Interviewer: The target is endoribonuclease YbeY from a Poribacteria bacterium: MTRLIDIRNNTTHSEFDFSIIHQAAFLTLSAHKSEGYELSVLLTNDDHIAELNQEYRSIDSPTDVLAFPMLENDDNSLINSKILGDVVISLETAERQAKTEKHPLEDEVAFLTVHGILHLLGYDHHTPEDARKMFSEQTAILQKMQVNIKSTYQSRESEFRSTV

The starting nanobody is: QVQLQESGGGLVQPGGSLRLSCAASGRTDSDLGMGWFRQAPGKGREFVASIDTIDDRTDYTDSVKGRFTISRDNAKNTMYLQMNNLKPEDTATYYCARGFGLTRPRQISVYRHWGQGTQVTVSS

Backbone model:
Amino acid sequence: MTRLIDIRNNTTHSEFDFSIIHQAAFLTLSAHKSEGYELSVLLTNDDHIAELNQEYRSIDSPTDVLAFPMLENDDNSLINSKILGDVVISLETAERQAKTEKHPLEDEVAFLTVHGILHLLGYDHHTPEDARKMFSEQTAILQKMQVNIKSTYQSRESEFRSTV
Amino acid sequence: QVQLQESGGGLVQPGGSLRLSCAASGRTDSDLGMGWFRQAPGKGREFVASIDTIDDRTDYTDSVKGRFTISRDNAKNTMYLQMNNLKPEDTATYYCARGFGLTRPRQISVYRHWGQGTQVTVSS
């Protein structure tokens, strides 16, 4: 029925249950009074997300999630003012992270979905204060769907690379 | 580096048909969206049609619905635009494009790669 939260699968694993992604996206939009906004969530593999990461961020590696926000500086389209953008998740990276963090894949995908949508809504984690705000919001949303992620984003950033 | 080349344009009478092709070379896997845009003299470039590589979901501007059909052939890395029942208003340079933006296929800014264009002229 609705196409406001459009979930797409570009992986070979056709059996992943999209309901956790839809719930995570719905709750994130609801928490920000953005229920009327459109977005997509694409599940993909490491090779594809690495190509996107290289092309759009000049980083030659896979990543767990990318967010492609709507470009508002060219916004003359009152018709398309309700589009947030796209979230891309590597299911392969999510599987590895779920194993490392010792929680179900579905919980990891829910976490990455919330994280990506918060980026579409303008959150970032470039400073300690910004990261704290974003993680607090992530935790609140995930708790509403009974997803309890033990590690913080700060601990994950330390795992990927040291932060200054 | 992605390179796109259109072909199949030409002069046709009203009511006639043309089929445009867009052949891609280079690596195109990261750009899951493909589209056709057109530009009439003195006007901006406008959306015509799009198709994605995930499940061939399509979109069309209202003025071409029912007359134009976008399709693709993965084996040939080629996209097509079948244009039927052509009208003088369809006269334009047609450009193929590729980019990423699954929720925004009509937005010209999401298309990073463009062809050089092929002319379609509909006149009696």
């Amino acid at each position: 029925m609705t196409r406001l939260i459009d979930i797409r699968n570009n992986t070979t694993h056709s059996e992943f249950d999209f309901s956790i992604i839809h719930q995570a996206a719905f709750l994130t939009l609801s928490a920000h009074k953005s229920e009327g906004y459109e977005l997509s969530v694409l599940l993909t593999n490491d090779d594809h997300i690495a190509e996107l990461n290289q092309e759009y961020r000049s980083i030659d590696s896979p990543t767990d999630v990318l967010a492609f926000p709507m470009l508002e500086n060219d916004d003359n389209s009152l018709i398309n003012s309700k589009i947030l953008g796209d979230v891309v998740i590597s299911l392969e990276t999510a599987e590895r992270q779920a194993k490392t963090e010792k929680h179900p894949l579905e919980d990891e995908v829910a976490f990455l979905t919330v994280h990506g949508i918060l980026h579409l809504l303008g959150y970032d984690h470039h400073t300690p204060e910004d990261a704290r705000k974003m993680f607090s919001e992530q935790t609140a949303i995930l708790q509403k769907m009974q997803v309890n992620i033990k590690s913080t984003y700060q601990s994950r950033e330390s795992e990927f690379r040291s932060t200054v | 580096q992605v390179q796109l080349q259109e072909s199949g344009g030409g002069l046709v009478q009203p009511g006639g048909s043309l089929r445009l092709s867009c052949a891609a070379s280079g690596r195109t896997d990261s750009d899951l969206g493909m589209g056709w845009f057109r530009q009439a003299p003195g006007k901006g470039r406008e959306f015509v049609a799009s198709i994605d590589t995930i499940d061939d979901r399509t979109d069309y501007t209202d003025s071409v619905k029912g007359r134009f059909t976008i399709s693709r052939d993965n084996a040939k890395n080629t996209m097509y635009l079948q244009m039927n029942n052509l009208k003088p208003e369809d006269t334009a340079t047609y450009y193929c494009a590729r980019g990423f933006g699954l929720t925004r296929p009509r937005q010209i800014s999401v298309y990073r790669h463009w062809g050089q264009g092929t002319q379609v002229t509909v006149s009696s």

Designer: All structures and binding effects here are computed estimates that only experiments could confirm.

Interviewer: The first trial is p.Asp29Gln + p.Arg57Ile, numbering each chain sequentially. Binder Asp29, in CDR1, lies near the target's like-charged Glu51. Binder Arg57, in CDR2, forms a salt bridge with target Asp6, rests against Arg8 and lies near Arg3. Does the pair affect binding?

Designer: It seems to: predicted binding weakens sharply, so the start remains the working design. No reliable bound structure emerges. Losing the Asp6 bridge may outweigh any relief from repulsion.

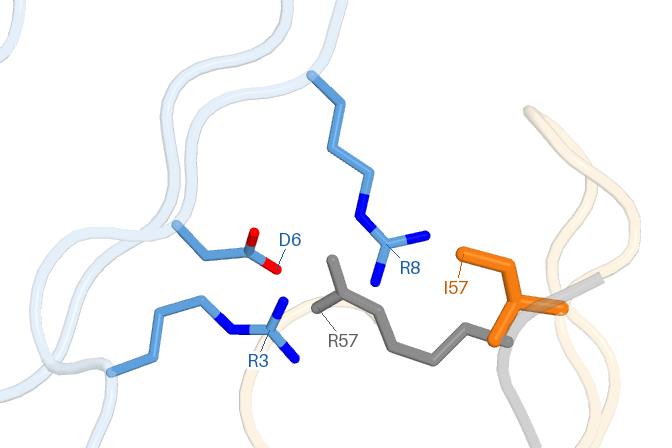
The p.Arg57Ile site, with the old side chain gray, the new one orange, and target Arg3, Asp6 and Arg8 blue. Each close-up shows one of several predicted models, with close polar atoms joined by dashes; a bond that most other predictions lack is treated as absent in the text.

Interviewer: Binder Leu32, in CDR1, touches target His48. Does p.Leu32Phe + p.Arg57Lys gain or lose affinity?

Designer: It loses much of its predicted affinity and cannot be placed with confidence. Lysine keeps the charge, so arginine's shape may matter, or phenylalanine may crowd the target helix.

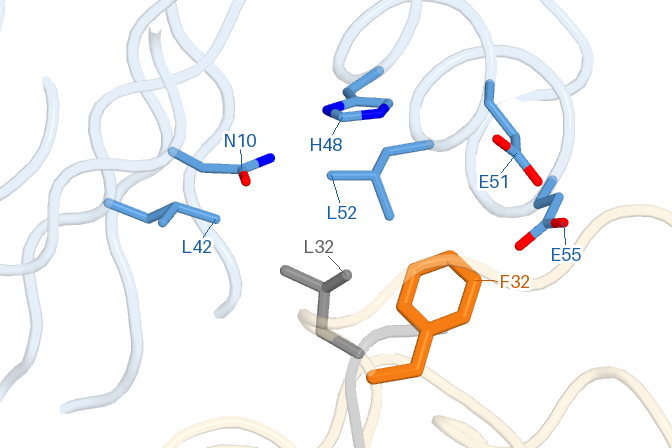
The p.Leu32Phe site, with target Leu42, His48 and Leu52.

Interviewer: Binder Asp52 pairs with target Arg8. In CDR3, Thr103 lies against target Leu39 and Ser40 and hydrogen-bonds to Asp86 through side chain and backbone. Before I order p.Asp52Tyr + p.Thr103Ile, does it hurt binding?

Designer: Yes, predicted binding suffers badly, with no convincing complex. Removing both a charge partner and a hydrogen-bonding hydroxyl is a plausible cause.

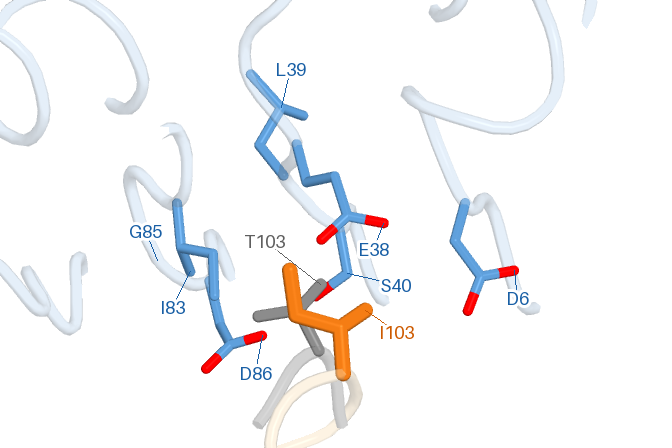
The p.Thr103Ile site, with target Leu39, Ser40 and Asp86.

Interviewer: With p.Arg57Asp alone, the binder's charge reverses beside target Arg3, Asp6 and Arg8. Which binds more strongly, this or the working design?

Designer: The working design, by a wide predicted margin. The variant finds no dependable placement. Despite the nearby arginines, aspartate probably suits this spot poorly, being short and repelled by target Asp6.

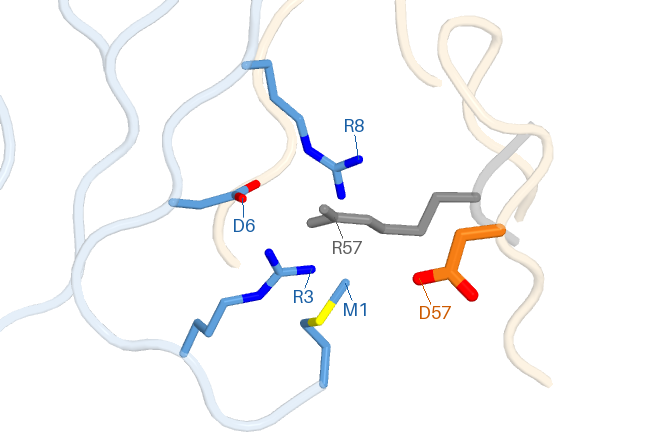
The p.Arg57Asp site, with target Arg3, Asp6 and Arg8.

Interviewer: In CDR3, Gly101 grazes target Asp86, while binder Arg104 bridges to that aspartate and touches target Met70 and Ile83. With p.Gly101Arg + p.Arg104Ile, is binding tightened or loosened?

Designer: Seemingly neither in the prediction, so the working design stays. Arg101 now bridges to target Asp86, contacts Phe68 and bonds to its backbone, while Ile104 meets target Met70, Ile79 and Ile83. One arginine may be standing in for the other.

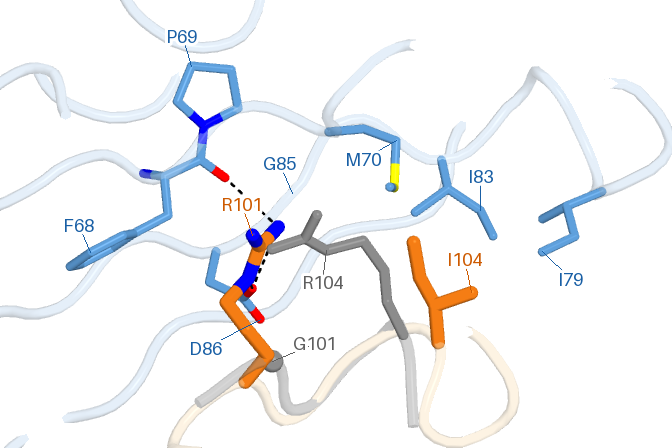
The p.Gly101Arg + p.Arg104Ile sites, with target Phe68, Met70, Ile79, Ile83 and Asp86.

Interviewer: Binder Asp55, in CDR2, forms a salt bridge with target Arg8, and Ser109, in CDR3, brushes target Leu71 and Asp74. Would p.Asp55Asn + p.Ser109Gly hurt how the binder sticks?

Designer: Yes, it's predicted to hurt greatly, leaving the binding mode uncertain. Asparagine keeps the size but loses the charge that likely holds Arg8, and glycine may loosen the loop.

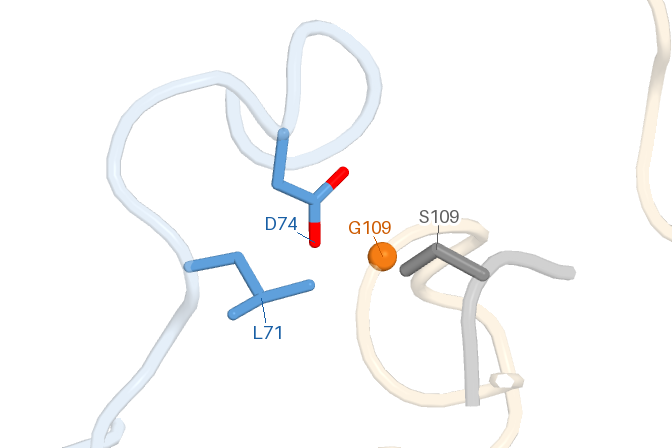
The p.Ser109Gly site, with target Leu71 and Asp74.

Interviewer: In CDR3, Phe100 sits among target Leu42, Leu52, Tyr56, Phe68, Asp86 and Val88, and binder Gln107 touches target Met70. Does p.Phe100Gln + p.Gln107Ile affect binding?

Designer: It seems to: computed binding is far weaker, without a credible complex. I suspect a polar amide poorly replaces a ring in that largely hydrophobic pocket, though either mutation could contribute.

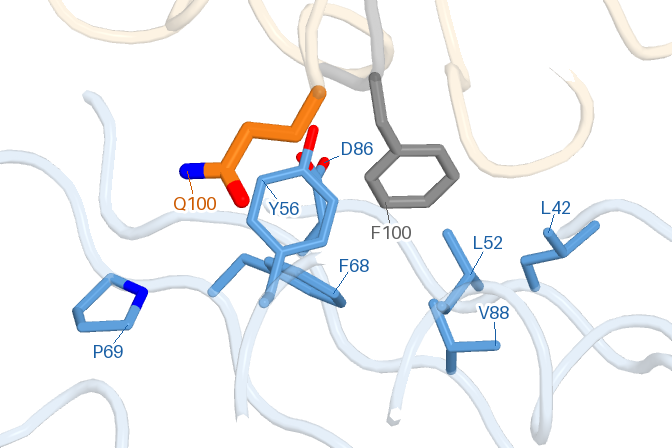
The p.Phe100Gln site, with target Leu42, Leu52, Tyr56, Phe68 and Val88.

Interviewer: Binder Ile54 and Arg57 both lean on target Arg8. Does p.Ile54Gln + p.Arg57Met gain or lose affinity?

Designer: It loses heavily in predicted affinity, and its contacts cannot be trusted. Methionine offers length but no charge for target Asp6, and glutamine may cover Arg8 less well.

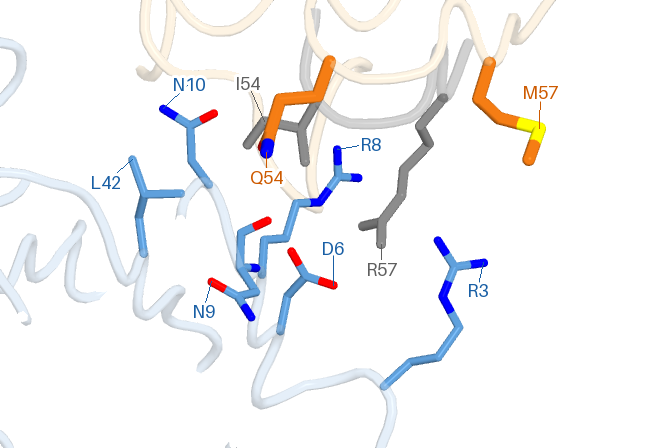
The p.Ile54Gln + p.Arg57Met sites, with target Asp6, Arg8 and Asn10.

Interviewer: Binder Asp55 and Arg57 pair with target Arg8 and Asp6, respectively. Before p.Asp55Thr + p.Arg57Ile goes on the order sheet, does it hurt?

Designer: Yes, binding is expected to suffer severely, and no clear docking emerges. Neither replacement can form a salt bridge, which probably undoes the charge match with this target strand.

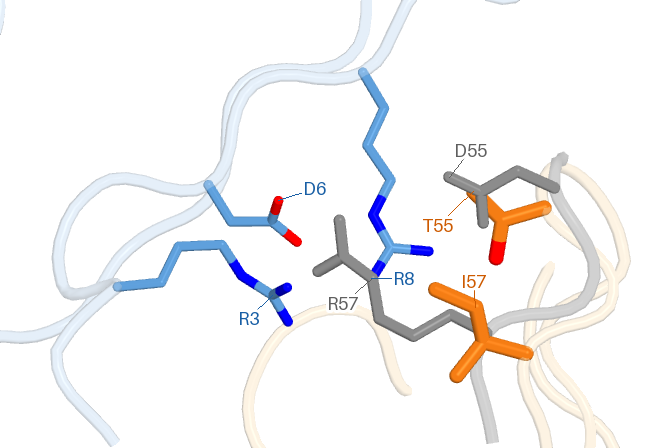
The p.Asp55Thr + p.Arg57Ile sites, with target Arg3, Asp6 and Arg8.

Interviewer: Binder Phe100 fills the hydrophobic pocket, and Thr103 bonds to target Asp86. How does p.Phe100Ile + p.Thr103Glu rank against the working design?

Designer: The working design is predicted to bind far more strongly. The variant's placement is unresolved, but isoleucine may underfill the pocket, and glutamate may repel Asp86.

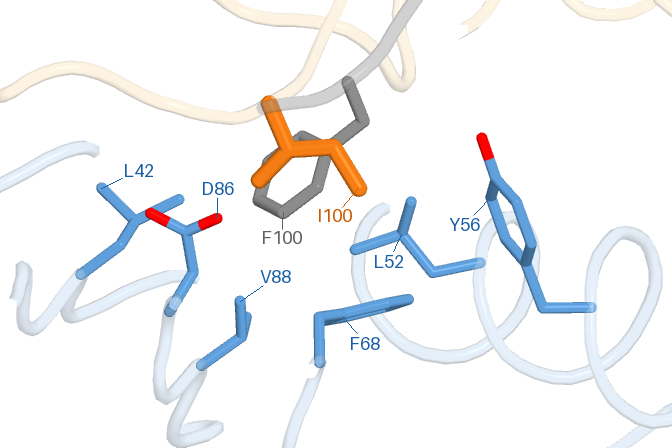
The p.Phe100Ile site, with target Leu42, Leu52, Tyr56 and Phe68.

Interviewer: Binder Arg104 bridges to target Asp86, and Arg112, also in CDR3, bridges to target Glu55 and touches Tyr56. Does p.Arg104Glu + p.Arg112Ile tighten or loosen binding?

Designer: It loosens it greatly, by the look of the prediction, with no reliable complex. Both target acids would lose a positive partner, and Asp86 would likely face a like charge.

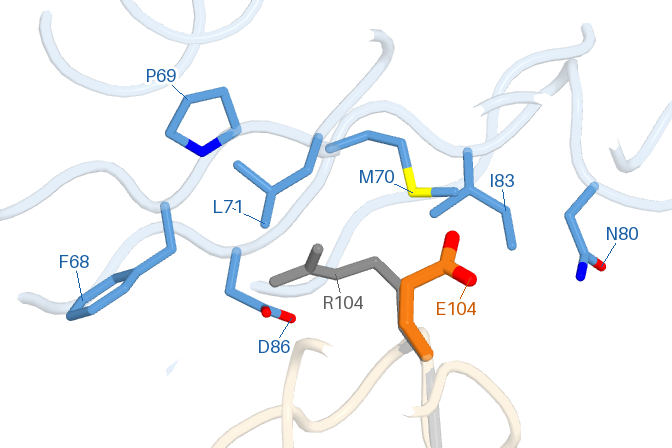
The p.Arg104Glu variant laid onto the working design's pose, with target Met70, Ile83 and Asp86.

Interviewer: Binder Ile54 rests on target Arg8. Would p.Ile54Leu hurt binding?

Designer: No, it's actually predicted to help, and it joins the working design. Leu54 keeps target Arg8 and also reaches Asn10. Moving the side chain's branch outward probably improves the fit while preserving hydrophobicity.

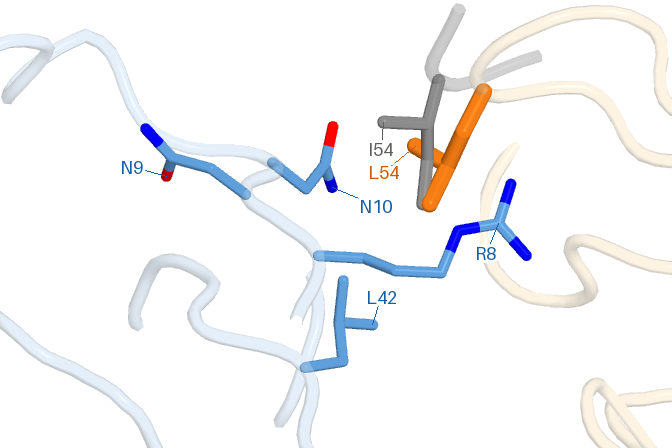
The p.Ile54Leu site, with target Arg8 and Asn10.

Interviewer: In CDR1, Ser30 touches target Glu51 and hydrogen-bonds to Glu55 and, through its backbone, His48. Binder Ser109 skims target Leu71. Does p.Ser30Tyr + p.Ser109Leu affect binding?

Designer: It seems to: modelled binding weakens, so neither is kept. Tyr30 retains those contacts and adds packing against target Glu55, while Leu109 settles on target Leu71. The contacts don't explain the loss.

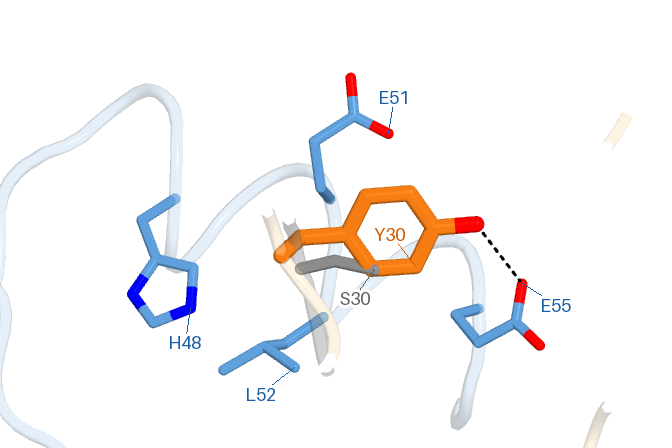
The p.Ser30Tyr site, with target His48, Glu51 and Glu55.

Interviewer: Also in CDR1, Asp31 hydrogen-bonds to target Tyr56 but lies near negative Glu55. Binder Gly33 has no lasting contact. Does p.Asp31Asn + p.Gly33Ile gain or lose affinity?

Designer: It gains predicted affinity, and both mutations carry forward. Asn31 hydrogen-bonds to target Glu55, plausibly turning repulsion into attraction. Ile33 makes no consistent contact but could shape the loop, so the credit can't be divided.

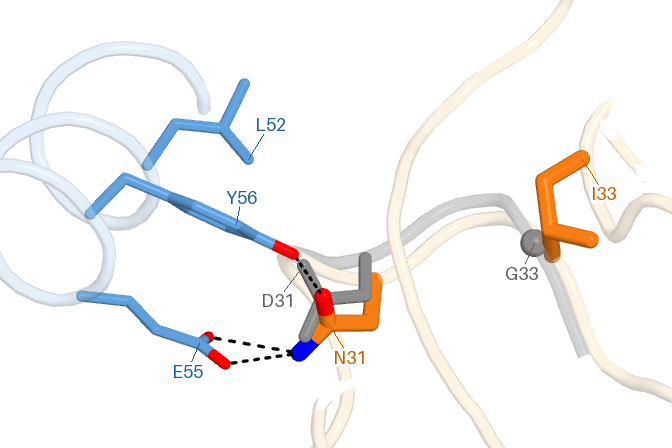
The p.Asp31Asn + p.Gly33Ile sites, with target Leu52, Glu55 and Tyr56.

Interviewer: Binder Asp52 bridges to target Arg8, while Pro105, in CDR3, has no regular partner. Before I order p.Asp52Glu + p.Pro105Arg, does it hurt?

Designer: No, it helps in the prediction, and both enter the working design. Glu52 keeps the bridge, and Arg105 just reaches target Glu38. Binder Leu102, Thr103 and Arg104 gain contacts with target Ser40, Glu38 and the Phe68 backbone, respectively, although binder Asn31 loses its Glu55 bond and Leu102 leaves target Leu42. The longer acid or the removal of proline may let CDR3 settle better.

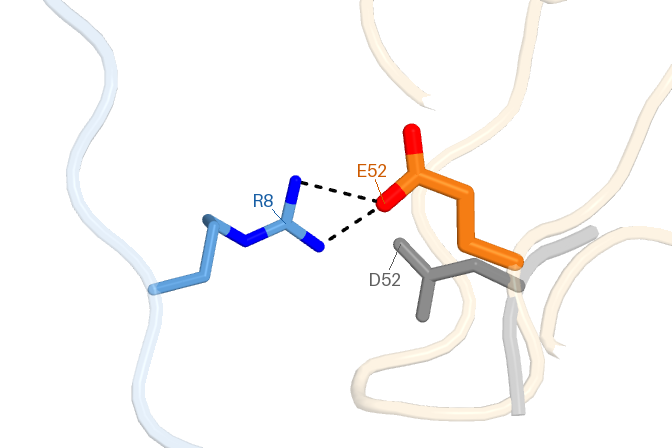
The p.Asp52Glu site, with target Arg8.

Interviewer: Binder Phe100 still occupies its pocket. Thr103 now lies along target Glu38, Leu39 and Ser40, bonding to Gly85 and Asp86. Which binds more strongly, p.Phe100Met + p.Thr103Arg or the working design?

Designer: The working design is predicted to be far stronger, and it stays. Met100 keeps only target Leu52 and Phe68. Arg103 trades its hydrogen bonds for a bridge to target Glu38 and contacts with Arg3, Leu4 and Asp6, and the binder shifts. These probably can't replace the original anchoring.

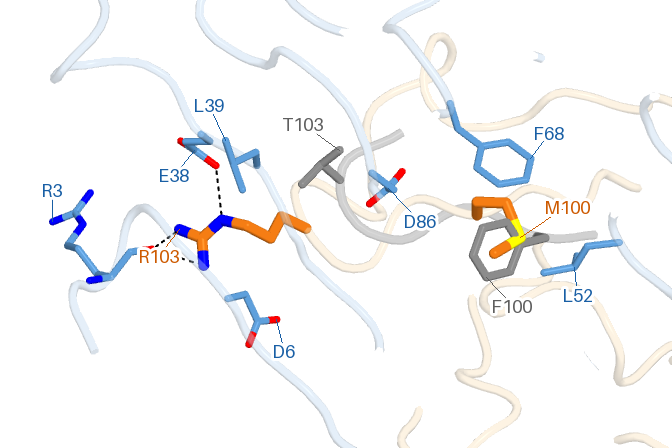
The p.Phe100Met + p.Thr103Arg sites, with target Glu38, Leu52, Phe68 and Asp86.

Interviewer: In CDR3, Val110 bonds through its backbone to target Tyr56. Would p.Val110Arg hurt how the binder sticks?

Designer: Yes, it's predicted to hurt a great deal, and it is dropped. Arg110 keeps that bond, bridges to target Asp86 and bonds to the Phe68 and Pro69 backbones. However, binder Arg104 loses target Phe68, and Thr103 loses its bond to target Gly85. The added arginine may compete for an occupied site.

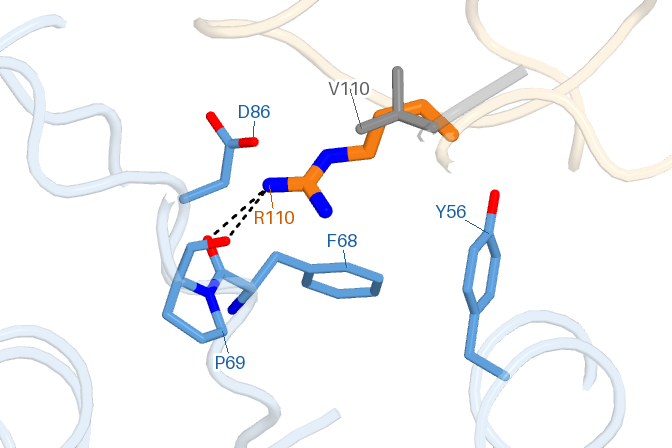
The p.Val110Arg site, with target Tyr56, Phe68, Pro69 and Asp86.

Interviewer: Which design is best overall?

Designer: The one carrying p.Asp31Asn + p.Gly33Ile + p.Asp52Glu + p.Ile54Leu + p.Pro105Arg, predicted to bind far better than the start through a confidently modelled interface: QVQLQESGGGLVQPGGSLRLSCAASGRTDSNLIMGWFRQAPGKGREFVASIETLDDRTDYTDSVKGRFTISRDNAKNTMYLQMNNLKPEDTATYYCARGFGLTRRRQISVYRHWGQGTQVTVSS

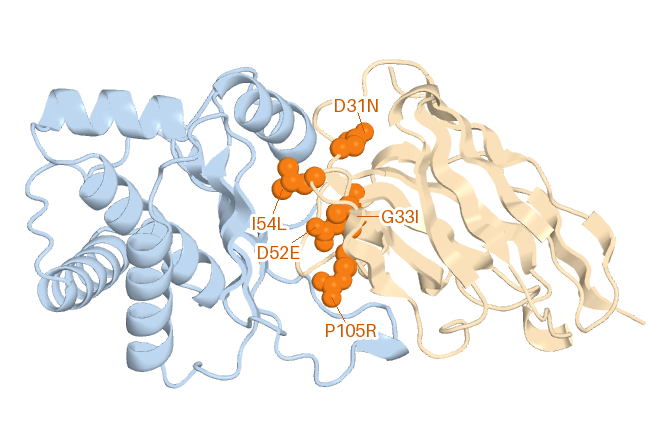
The whole final complex, with the target pale blue, the binder pale orange and the mutated side chains as orange spheres.

Interviewer: What does this target want from a binder?

Designer: In CDR3, the predictions favor aromatic Phe100 in the hydrophobic pocket, with small, hydroxyl-bearing Thr103 and an arginine serving target Asp86. In CDR2, they favor acids at 52 and 55 around target Arg8, leucine at 54, and Arg57 opposite target Asp6. Along the acidic target helix, they favor a small Ser30, a neutral Asn31 and retaining Arg112 on the binder. Much of this is inferred from paired mutations, since only positions 54, 57 and 110 change alone.

The predictions argue against removing salt bridges without replacement, putting acids beside target Asp6 or Asp86, giving up the pocket's ring, and adding bulky side chains whose new contacts displace existing ones.